# Substitutions in a nanobody designed against a DCL family protein

The target was a DCL family protein from Actinomycetes.

Target sequence: MKYTVGGMRFETAKAVSDYARIVLHRSVPGFALEGEDAAFVADLFSHHPEARRKAGIGIAFFYVGVMPSWGTRNFLVCRTDGTYDNFSIKKCIASMATDPEA

Starting nanobody sequence: QVQLQESGGGLVQAGGSLRLSCAASGSIGGMPLMGWYRQAPGKQRELLASISSGGTTYYADSVKDRFTISRDNAKNTVYLQINSLKPEDTAVYYCNSMVLGLGPEPENYWGQGTQVTVSS

Structure prediction before any mutation:
Amino acid sequence: MKYTVGGMRFETAKAVSDYARIVLHRSVPGFALEGEDAAFVADLFSHHPEARRKAGIGIAFFYVGVMPSWGTRNFLVCRTDGTYDNFSIKKCIASMATDPEA
Amino acid sequence: QVQLQESGGGLVQAGGSLRLSCAASGSIGGMPLMGWYRQAPGKQRELLASISSGGTTYYADSVKDRFTISRDNAKNTVYLQINSLKPEDTAVYYCNSMVLGLGPEPENYWGQGTQVTVSS
């Protein structure tokens, strides 16, 4: 079964997860995601079970931040009103694996 | 640190127009979201419009057909064209810029504000 995320094709859910980790670690703190990385993360986000709630009044951009509790990098969404939320790529990928169209 | 300087406010008759400008200087990092807010006496500050560095815009319903936000990324400047002004648009207008740091929470910077007064 193939997965298409942000116009890129992957043979397995693990391949999607591995690429997401590459994007997570190469993203520059202090800048929004751009280009192919932004498209990839936006498409992943759209599969999140709580995507509607996390998108709020509208998505302005995606970015990466270091979470204070554990010091780990995480993806974040910033809304058009400047509010933000984090989201789990694991939940996004899990939702894709159970999608009838996956 | 980011410093924001608004200009373009003033006194205008109802039905008139103004163009507000806000120039940002300071930190080299991106400003992925810039916006315009206003605060009238006795009211809370309200978001009017925002624009991302990628061009995604938002407008509050109260101003959607009369106000236009734009930005020049090369000049680090955001603009608000405010048309068909009404006395109820009288307020201090504030520029906002969002800056990303290492943590999850964006940092917000505010200008000093520019007064817009609309006479009947």
């Amino acid at each position: 079964m193939k997965y298409t995320v942000g116009g890129m094709r992957f043979e397995t859910a693990k391949a999607v997860s591995d690429y997401a980790r590459i994007v997570l670690h190469r993203s520059v703190p202090g800048f929004a995601l751009e280009g192919e990385d932004a498209a990839f993360v936006a498409d992943l986000f759209s599969h999140h079970p709580e995507a509607r709630r996390k998108a709020g009044i509208g998505i302005a951009f995606f970015y990466v931040g270091v979470m204070p509790s554990w010091g780990t990098r995480n993806f974040l969404v910033c809304r058009t009103d400047g509010t933000y939320d984090n989201f789990s790529i694991k939940k996004c990928i899990a939702s894709m694996a159970t999608d009838p169209e996956a | 640190q980011v410093q924001l300087q608004e200009s373009g406010g003033g006194l205008v008759q109802a039905g008139g127009s103004l163009r507000l400008s806000c120039a940002a200087s300071g930190s080299i990092g991106g400003m992925p979201l810039m916006g315009w807010y206003r605060q009238a006496p006795g009211k809370q500050r309200e978001l009017l419009a925002s624009i991302s560095s990628g061009g995604t815009t938002y407008y509050a319903d109260s101003v959607k057909d009369r106000f236009t936000i734009s930005r020049d990324n090369a000049k680090n400047t955001v603009y608000l064209q405010i048309n068909s002004l009404k006395p109820e648009d009288t307020a201090v207008y504030y520029c906002n810029s969002m800056v990303l740091g290492l943590g999850p929470e964006p940092e917000n910077y505010w200008g000093q504000g520019t007064q817009v007064t609309v006479s009947s």

All structures and effects on binding were computed, not measured.

## 1. p.Leu33Lys + p.Ser50Asn + p.Pro104Arg

In the starting nanobody, Leu33 (CDR1) lay against target Ala60 and Thr80, and Ser50 (CDR2) hydrogen-bonded to the Thr80 backbone. Pro104 (CDR3) met target Met67, Pro68 and Leu76, while its backbone hydrogen-bonded to Tyr63. This mutant's predicted binding was far weaker than that of the starting sequence, which remained the working design. No reliable pose emerged, possibly because two charges had entered largely nonpolar sites.

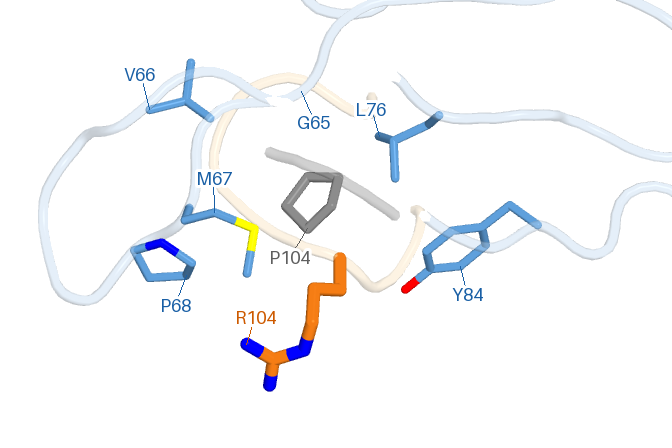
p.Pro104Arg near target Met67, Pro68 and Leu76, with the old side chain gray, the new one orange and target residues blue. Only one of the repeated predictions is pictured each time, with dashes for its possible hydrogen bonds; the text goes by what most predictions agree on, which may be fewer bonds.

## 2. p.Gly30Ser + p.Pro32Leu + p.Glu105Gly

In CDR1, binder Gly30 grazed target Gly30 and Phe31, and Pro32 rested on target Phe61. Glu105 (CDR3) contacted target Tyr84. The mutant showed much poorer predicted binding. It could not be placed confidently, leaving the cause open, although glycine at 105 would remove a contacting side chain and might loosen CDR3.

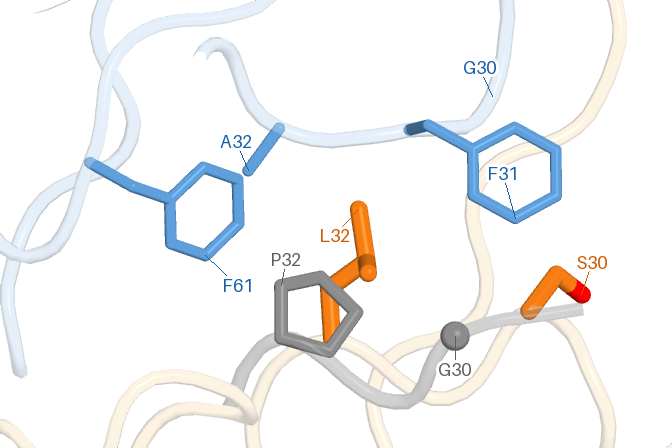
p.Pro32Leu + p.Gly30Ser beside target Gly30, Phe31, Ala32 and Phe61.

## 3. p.Gly30Ala + p.Leu33Ile

Binder Gly30 sat at the interface edge, whereas Leu33 engaged target Ala60 and Thr80. Together, the substitutions greatly weakened modelled binding, and no dependable pose remained. Because both were conservative, the loss suggested a need for glycine's backbone freedom, leucine's particular shape, or both.

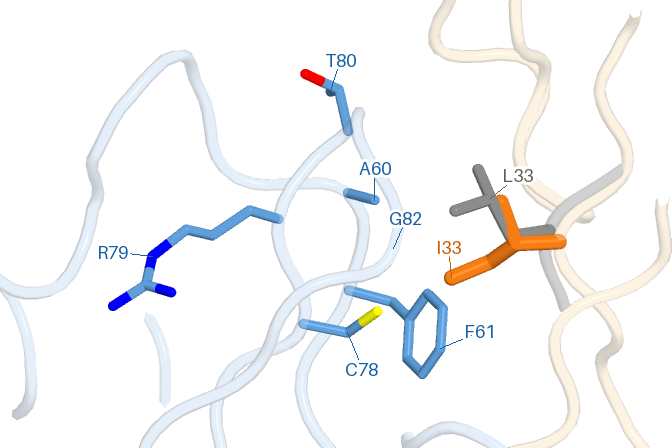
p.Leu33Ile, overlaid on the earlier pose, near target Ala60 and Thr80.

## 4. p.Leu33Arg + p.Leu102Ile

Leu33, the partner of target Ala60 and Thr80, changed alongside Leu102 (CDR3), which touched target Pro29 and shared a backbone hydrogen bond with Val66. Computed binding fell far below that of the working design. The pose was uncertain, but a long, charged arginine plausibly fitted leucine's site poorly; a contribution from isoleucine could not be excluded.

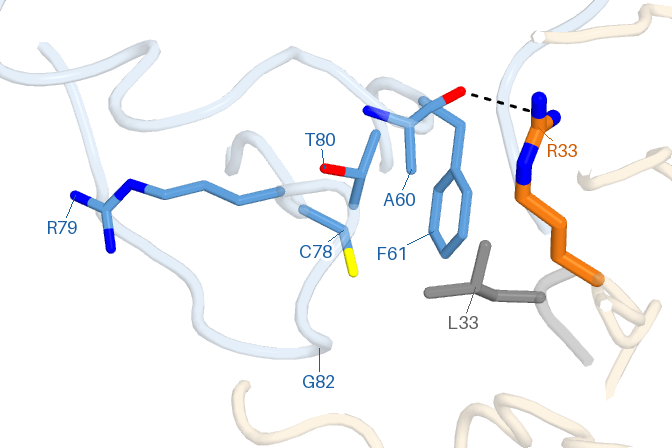
p.Leu33Arg near target Ala60, Phe61 and Thr80.

## 5. p.Ser50Ile + p.Leu100Ile + p.Gly101Pro

Ser50 bonded to the target Thr80 backbone. In CDR3, Leu100 nestled among target Gly30, Phe31, Phe61 and Tyr63, and Gly101 skimmed target Pro29 and Gly30. The mutant showed much poorer predicted binding and no trustworthy pose. Isoleucine lacks serine's hydroxyl, while β-branching followed by proline may have distorted CDR3.

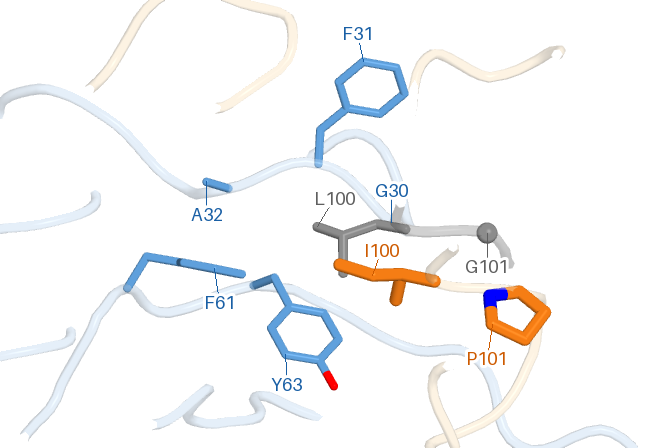
p.Leu100Ile + p.Gly101Pro beside target Phe31, Phe61 and Tyr63.

## 6. p.Pro32Phe + p.Leu33Tyr + p.Ser50Tyr

Aromatic residues replaced three binder residues that together contacted target Ala60, Phe61 and Thr80. The combination sharply weakened modelled binding. No convincing complex formed, perhaps because the rings crowded a surface that had accommodated smaller side chains.

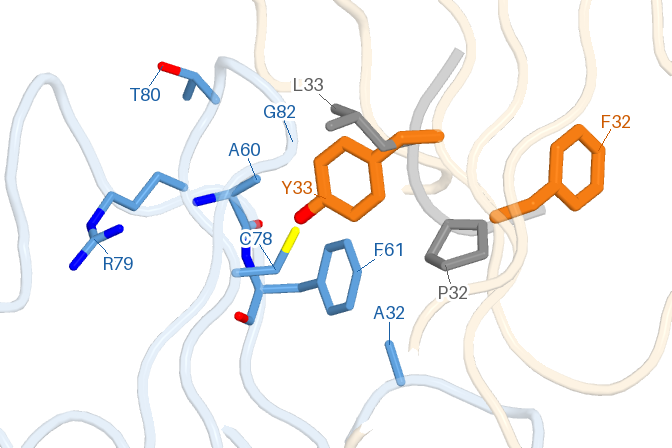
p.Leu33Tyr + p.Pro32Phe, overlaid on the earlier pose, near target Ala60, Phe61 and Thr80.

## 7. p.Ile28Thr + p.Asn108Lys

Neither Ile28 (CDR1) nor Asn108 (CDR3) touched the target consistently. This mutant's predicted binding was stronger, and it became the working design. Lys108 brushed target Gly82, Thr28 still had no stable partner, and binder Met98 lost contact with target Phe61 and Cys78. These contacts did not explain the gain.

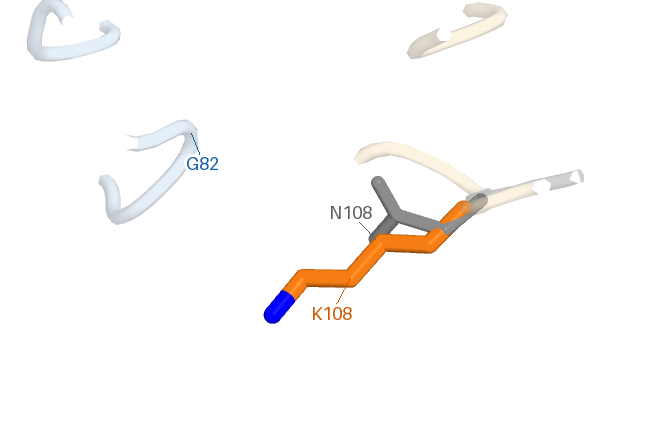
p.Asn108Lys beside target Gly82.

## 8. p.Met98Tyr + p.Pro104Asn + p.Pro106Leu

In CDR3, Met98 met target Gly82, Pro104 lay against target Met67, Pro68, Leu76 and Tyr84, and Pro106 against target Tyr63 and Tyr84. The mutant showed far poorer computed binding.

Tyr98 and Asn104 gained hydrogen bonds to the backbones of target Asp81 and Val66, respectively, and Leu106 met target Cys78 and Tyr84. However, position 104 kept only Leu76 as a packing partner, Leu102 lost its bond to target Val66, and Glu105 left target Tyr84. The new polar contacts apparently could not compensate for a disturbed loop.

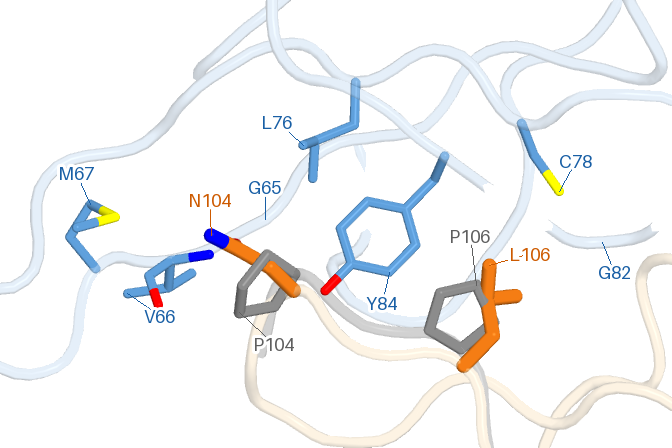
p.Pro104Asn + p.Pro106Leu near target Val66, Leu76, Cys78 and Tyr84.

## 9. p.Pro32Ile + p.Gly103Ile + p.Pro104Met

Pro32 contacted target Phe61, Gly103 (CDR3) lightly touched target Gly65 and Val66, and Pro104 covered the target patch around Met67. The substitutions greatly weakened predicted binding. Most contacts survived, and Met104 added a backbone bond to target Val66, but it lost target Pro68 while Pro106 lost target Tyr63. The glycine–proline pair may support a turn that bulkier residues reproduce poorly.

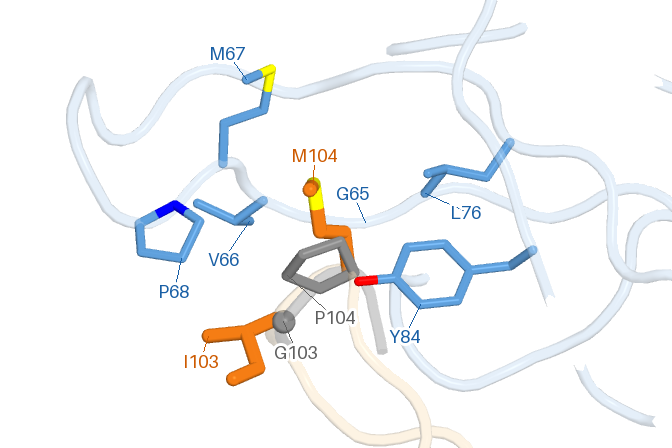
p.Pro104Met + p.Gly103Ile near target Val66, Met67 and Pro68.

## 10. p.Met31Ile + p.Thr56Val + p.Leu102Gly

Met31 (CDR1) had no lasting contact, Thr56 (CDR2) grazed target Ile59 and Ala60, and Leu102 engaged target Pro29 and Val66. Modelled binding exceeded that of the working design, and all three substitutions were carried forward.

Ile31 remained without a steady partner, and Val56 additionally brushed target Thr80. Gly102 gave up target Pro29 but kept the backbone bond to Val66, suggesting that the main chain mattered more here than the side chain. No single substitution could be credited.

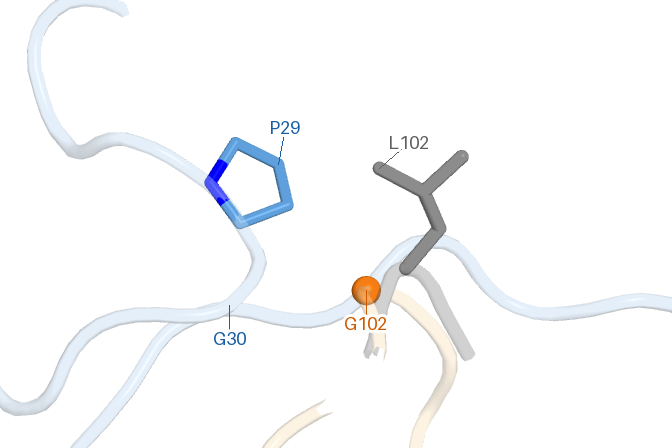
p.Leu102Gly beside target Pro29 and Gly30.

## 11. p.Pro32Leu + p.Ser50Thr + p.Leu100Arg

Pro32 touched target Phe61, Ser50 bonded to target Thr80, and Leu100 occupied the target's aromatic cluster of Phe31, Phe61 and Tyr63. The mutant showed much poorer predicted binding. Its placement was unresolved; burying arginine's charge in that cluster was a plausible cause, though not an isolated one.

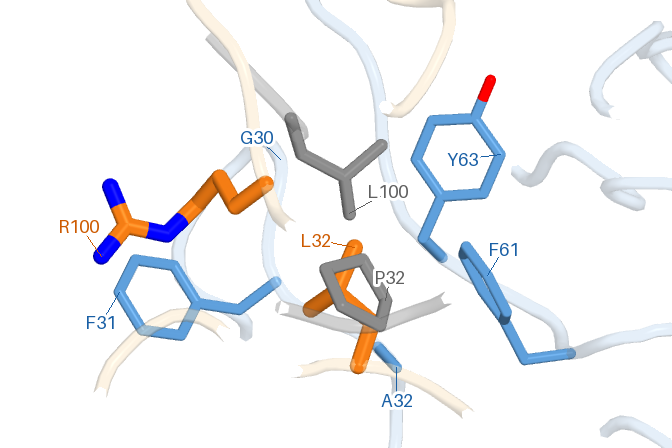
p.Leu100Arg + p.Pro32Leu near target Phe31, Phe61 and Tyr63.

## 12. p.Gly102Thr + p.Gly103Leu + p.Pro106His

Gly102 bonded to target Val66, Gly103 skimmed target Tyr63, Gly65 and Val66, and Pro106 rested on target Tyr63 and Tyr84. Replacing them severely weakened computed binding and left no reliable pose. Losing two glycines and a proline may have changed the conformations available to CDR3.

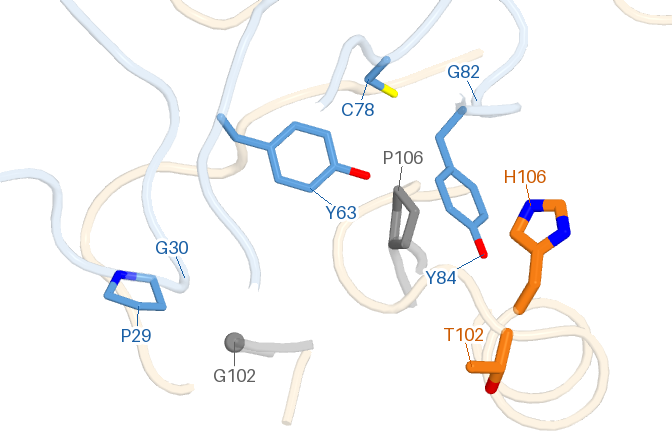
p.Pro106His + p.Gly102Thr, overlaid on the earlier pose, near target Pro29, Tyr63 and Tyr84.

## 13. p.Pro32Leu + p.Ser50Phe + p.Pro104Glu

Pro32 and Ser50 engaged target Phe61 and Thr80, respectively, while Pro104 contacted target Tyr63, Met67 and Pro68. Predicted binding was far weaker than that of the working design. The complex was poorly defined, but phenylalanine could not supply serine's hydrogen bond, and glutamate probably suited proline's nonpolar site badly.

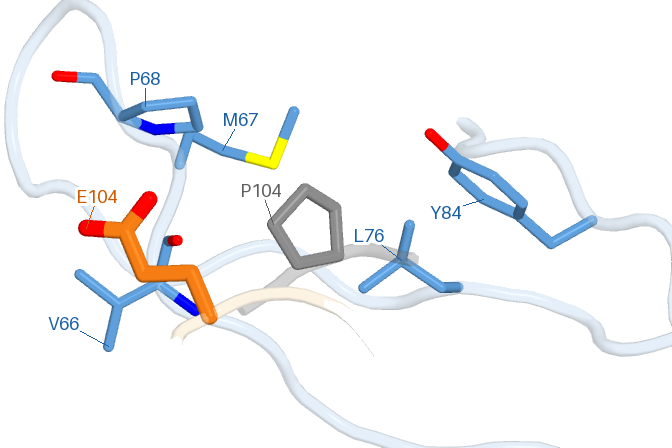
p.Pro104Glu, overlaid on the earlier pose, near target Met67, Pro68 and Leu76.

## 14. p.Pro32Leu + p.Met34Thr + p.Met98Val

Pro32 lay on target Phe61, Met34 (CDR1) had no persistent contact, and Met98 met target Gly82. The mutant showed better modelled binding and became the working design.

Leu32 reached target Ala32 as well as Phe61, whereas Val98 only grazed target Gly82. Framework Tyr37 gained a hydrogen bond to the target Asp81 backbone and Lys108 settled against Gly82, although binder Ser52 loosened from target Ala60. Leucine may have extended the nonpolar contact while the smaller valine made room for neighbours. Its success here suggested that earlier losses involving p.Pro32Leu depended on the accompanying substitutions.

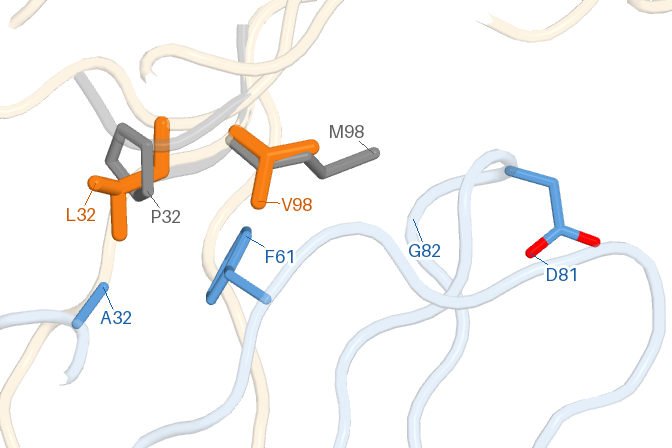
p.Pro32Leu + p.Met98Val near target Ala32, Phe61, Asp81 and Gly82.

## 15. p.Leu100Thr + p.Pro104Val + p.Pro106Ile

Leu100 filled the target's aromatic cluster, Pro104 met target Met67, Pro68 and Leu76, and Pro106 met target Tyr63 and Tyr84. The substitutions greatly weakened predicted binding. Thr100 hydrogen-bonded to the target Gly30 backbone but lost Phe31 and Phe61. Val104 exchanged target Pro68 for Gly65, and Ile106 added target Cys78. Lost aromatic contact and proline rigidity probably outweighed these additions.

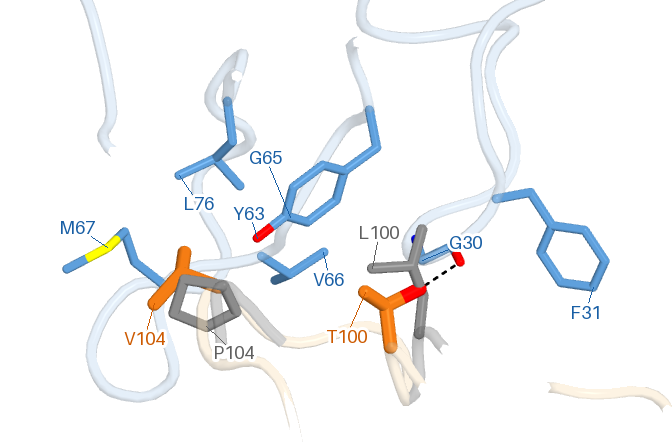
p.Pro104Val + p.Leu100Thr near target Gly30, Tyr63, Met67 and Leu76.

## 16. p.Ser52Pro + p.Tyr58Leu + p.Leu100Ser

In CDR2, Ser52 brushed target Ala60 and Tyr58 spanned target Ile57 and Thr80; Leu100 again lay in the aromatic cluster. Computed binding was far below that of the working design. Pro52 still brushed Ala60, but Leu58 retained only target Thr80, and Ser100 only target Gly30. Leu32 and Pro106 also lost target Ala32 and Tyr63, respectively. The shorter side chains apparently left nonpolar surface uncovered.

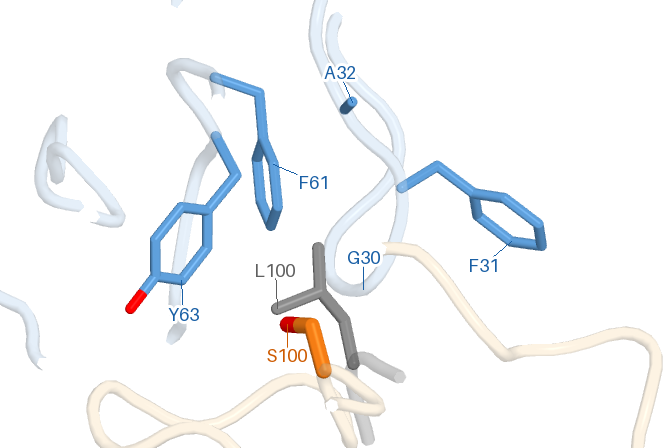
p.Leu100Ser near target Gly30, Phe31, Phe61 and Tyr63.

## The final design and the target's preferences

Mutant 14 was the best design, with predicted binding far stronger than at the start and a confidently modelled interface. It carried p.Ile28Thr + p.Met31Ile + p.Pro32Leu + p.Met34Thr + p.Thr56Val + p.Met98Val + p.Leu102Gly + p.Asn108Lys.

Final sequence: QVQLQESGGGLVQAGGSLRLSCAASGSTGGILLTGWYRQAPGKQRELLASISSGGVTYYADSVKDRFTISRDNAKNTVYLQINSLKPEDTAVYYCNSVVLGGGPEPEKYWGQGTQVTVSS

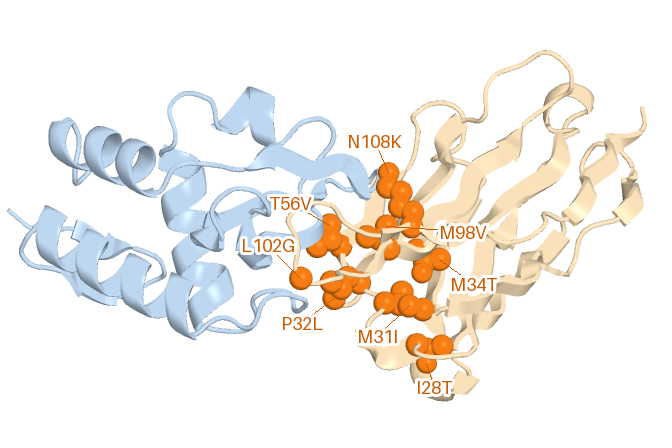
The final complex, with the target pale blue, the binder pale orange and side chains differing from the start as orange spheres.

Because substitutions always came in groups, preferences at single positions remained inferences. The predictions favored leucine at binder position 100 for the target's aromatic cluster, at 33 for target Ala60 and Thr80, and at 32 for target Ala32 and Phe61. Around target Thr80 and Asp81, they favored a small hydrogen-bonding Ser50, supported by Tyr58 and framework Tyr37 and Leu47. In CDR3, they favored glycines at 102 and 103, a backbone bond to target Val66, and prolines at 104 and 106 against the nonpolar surface around target Tyr63, Met67 and Tyr84. Binder Glu105 and Lys108 completed the contacts with target Tyr84 and Gly82.

The predictions disfavored combinations that put charge at binder positions 33, 100 or 104, enlarged Ser50, shortened Leu100 or replaced the CDR3 prolines, even where new hydrogen bonds appeared.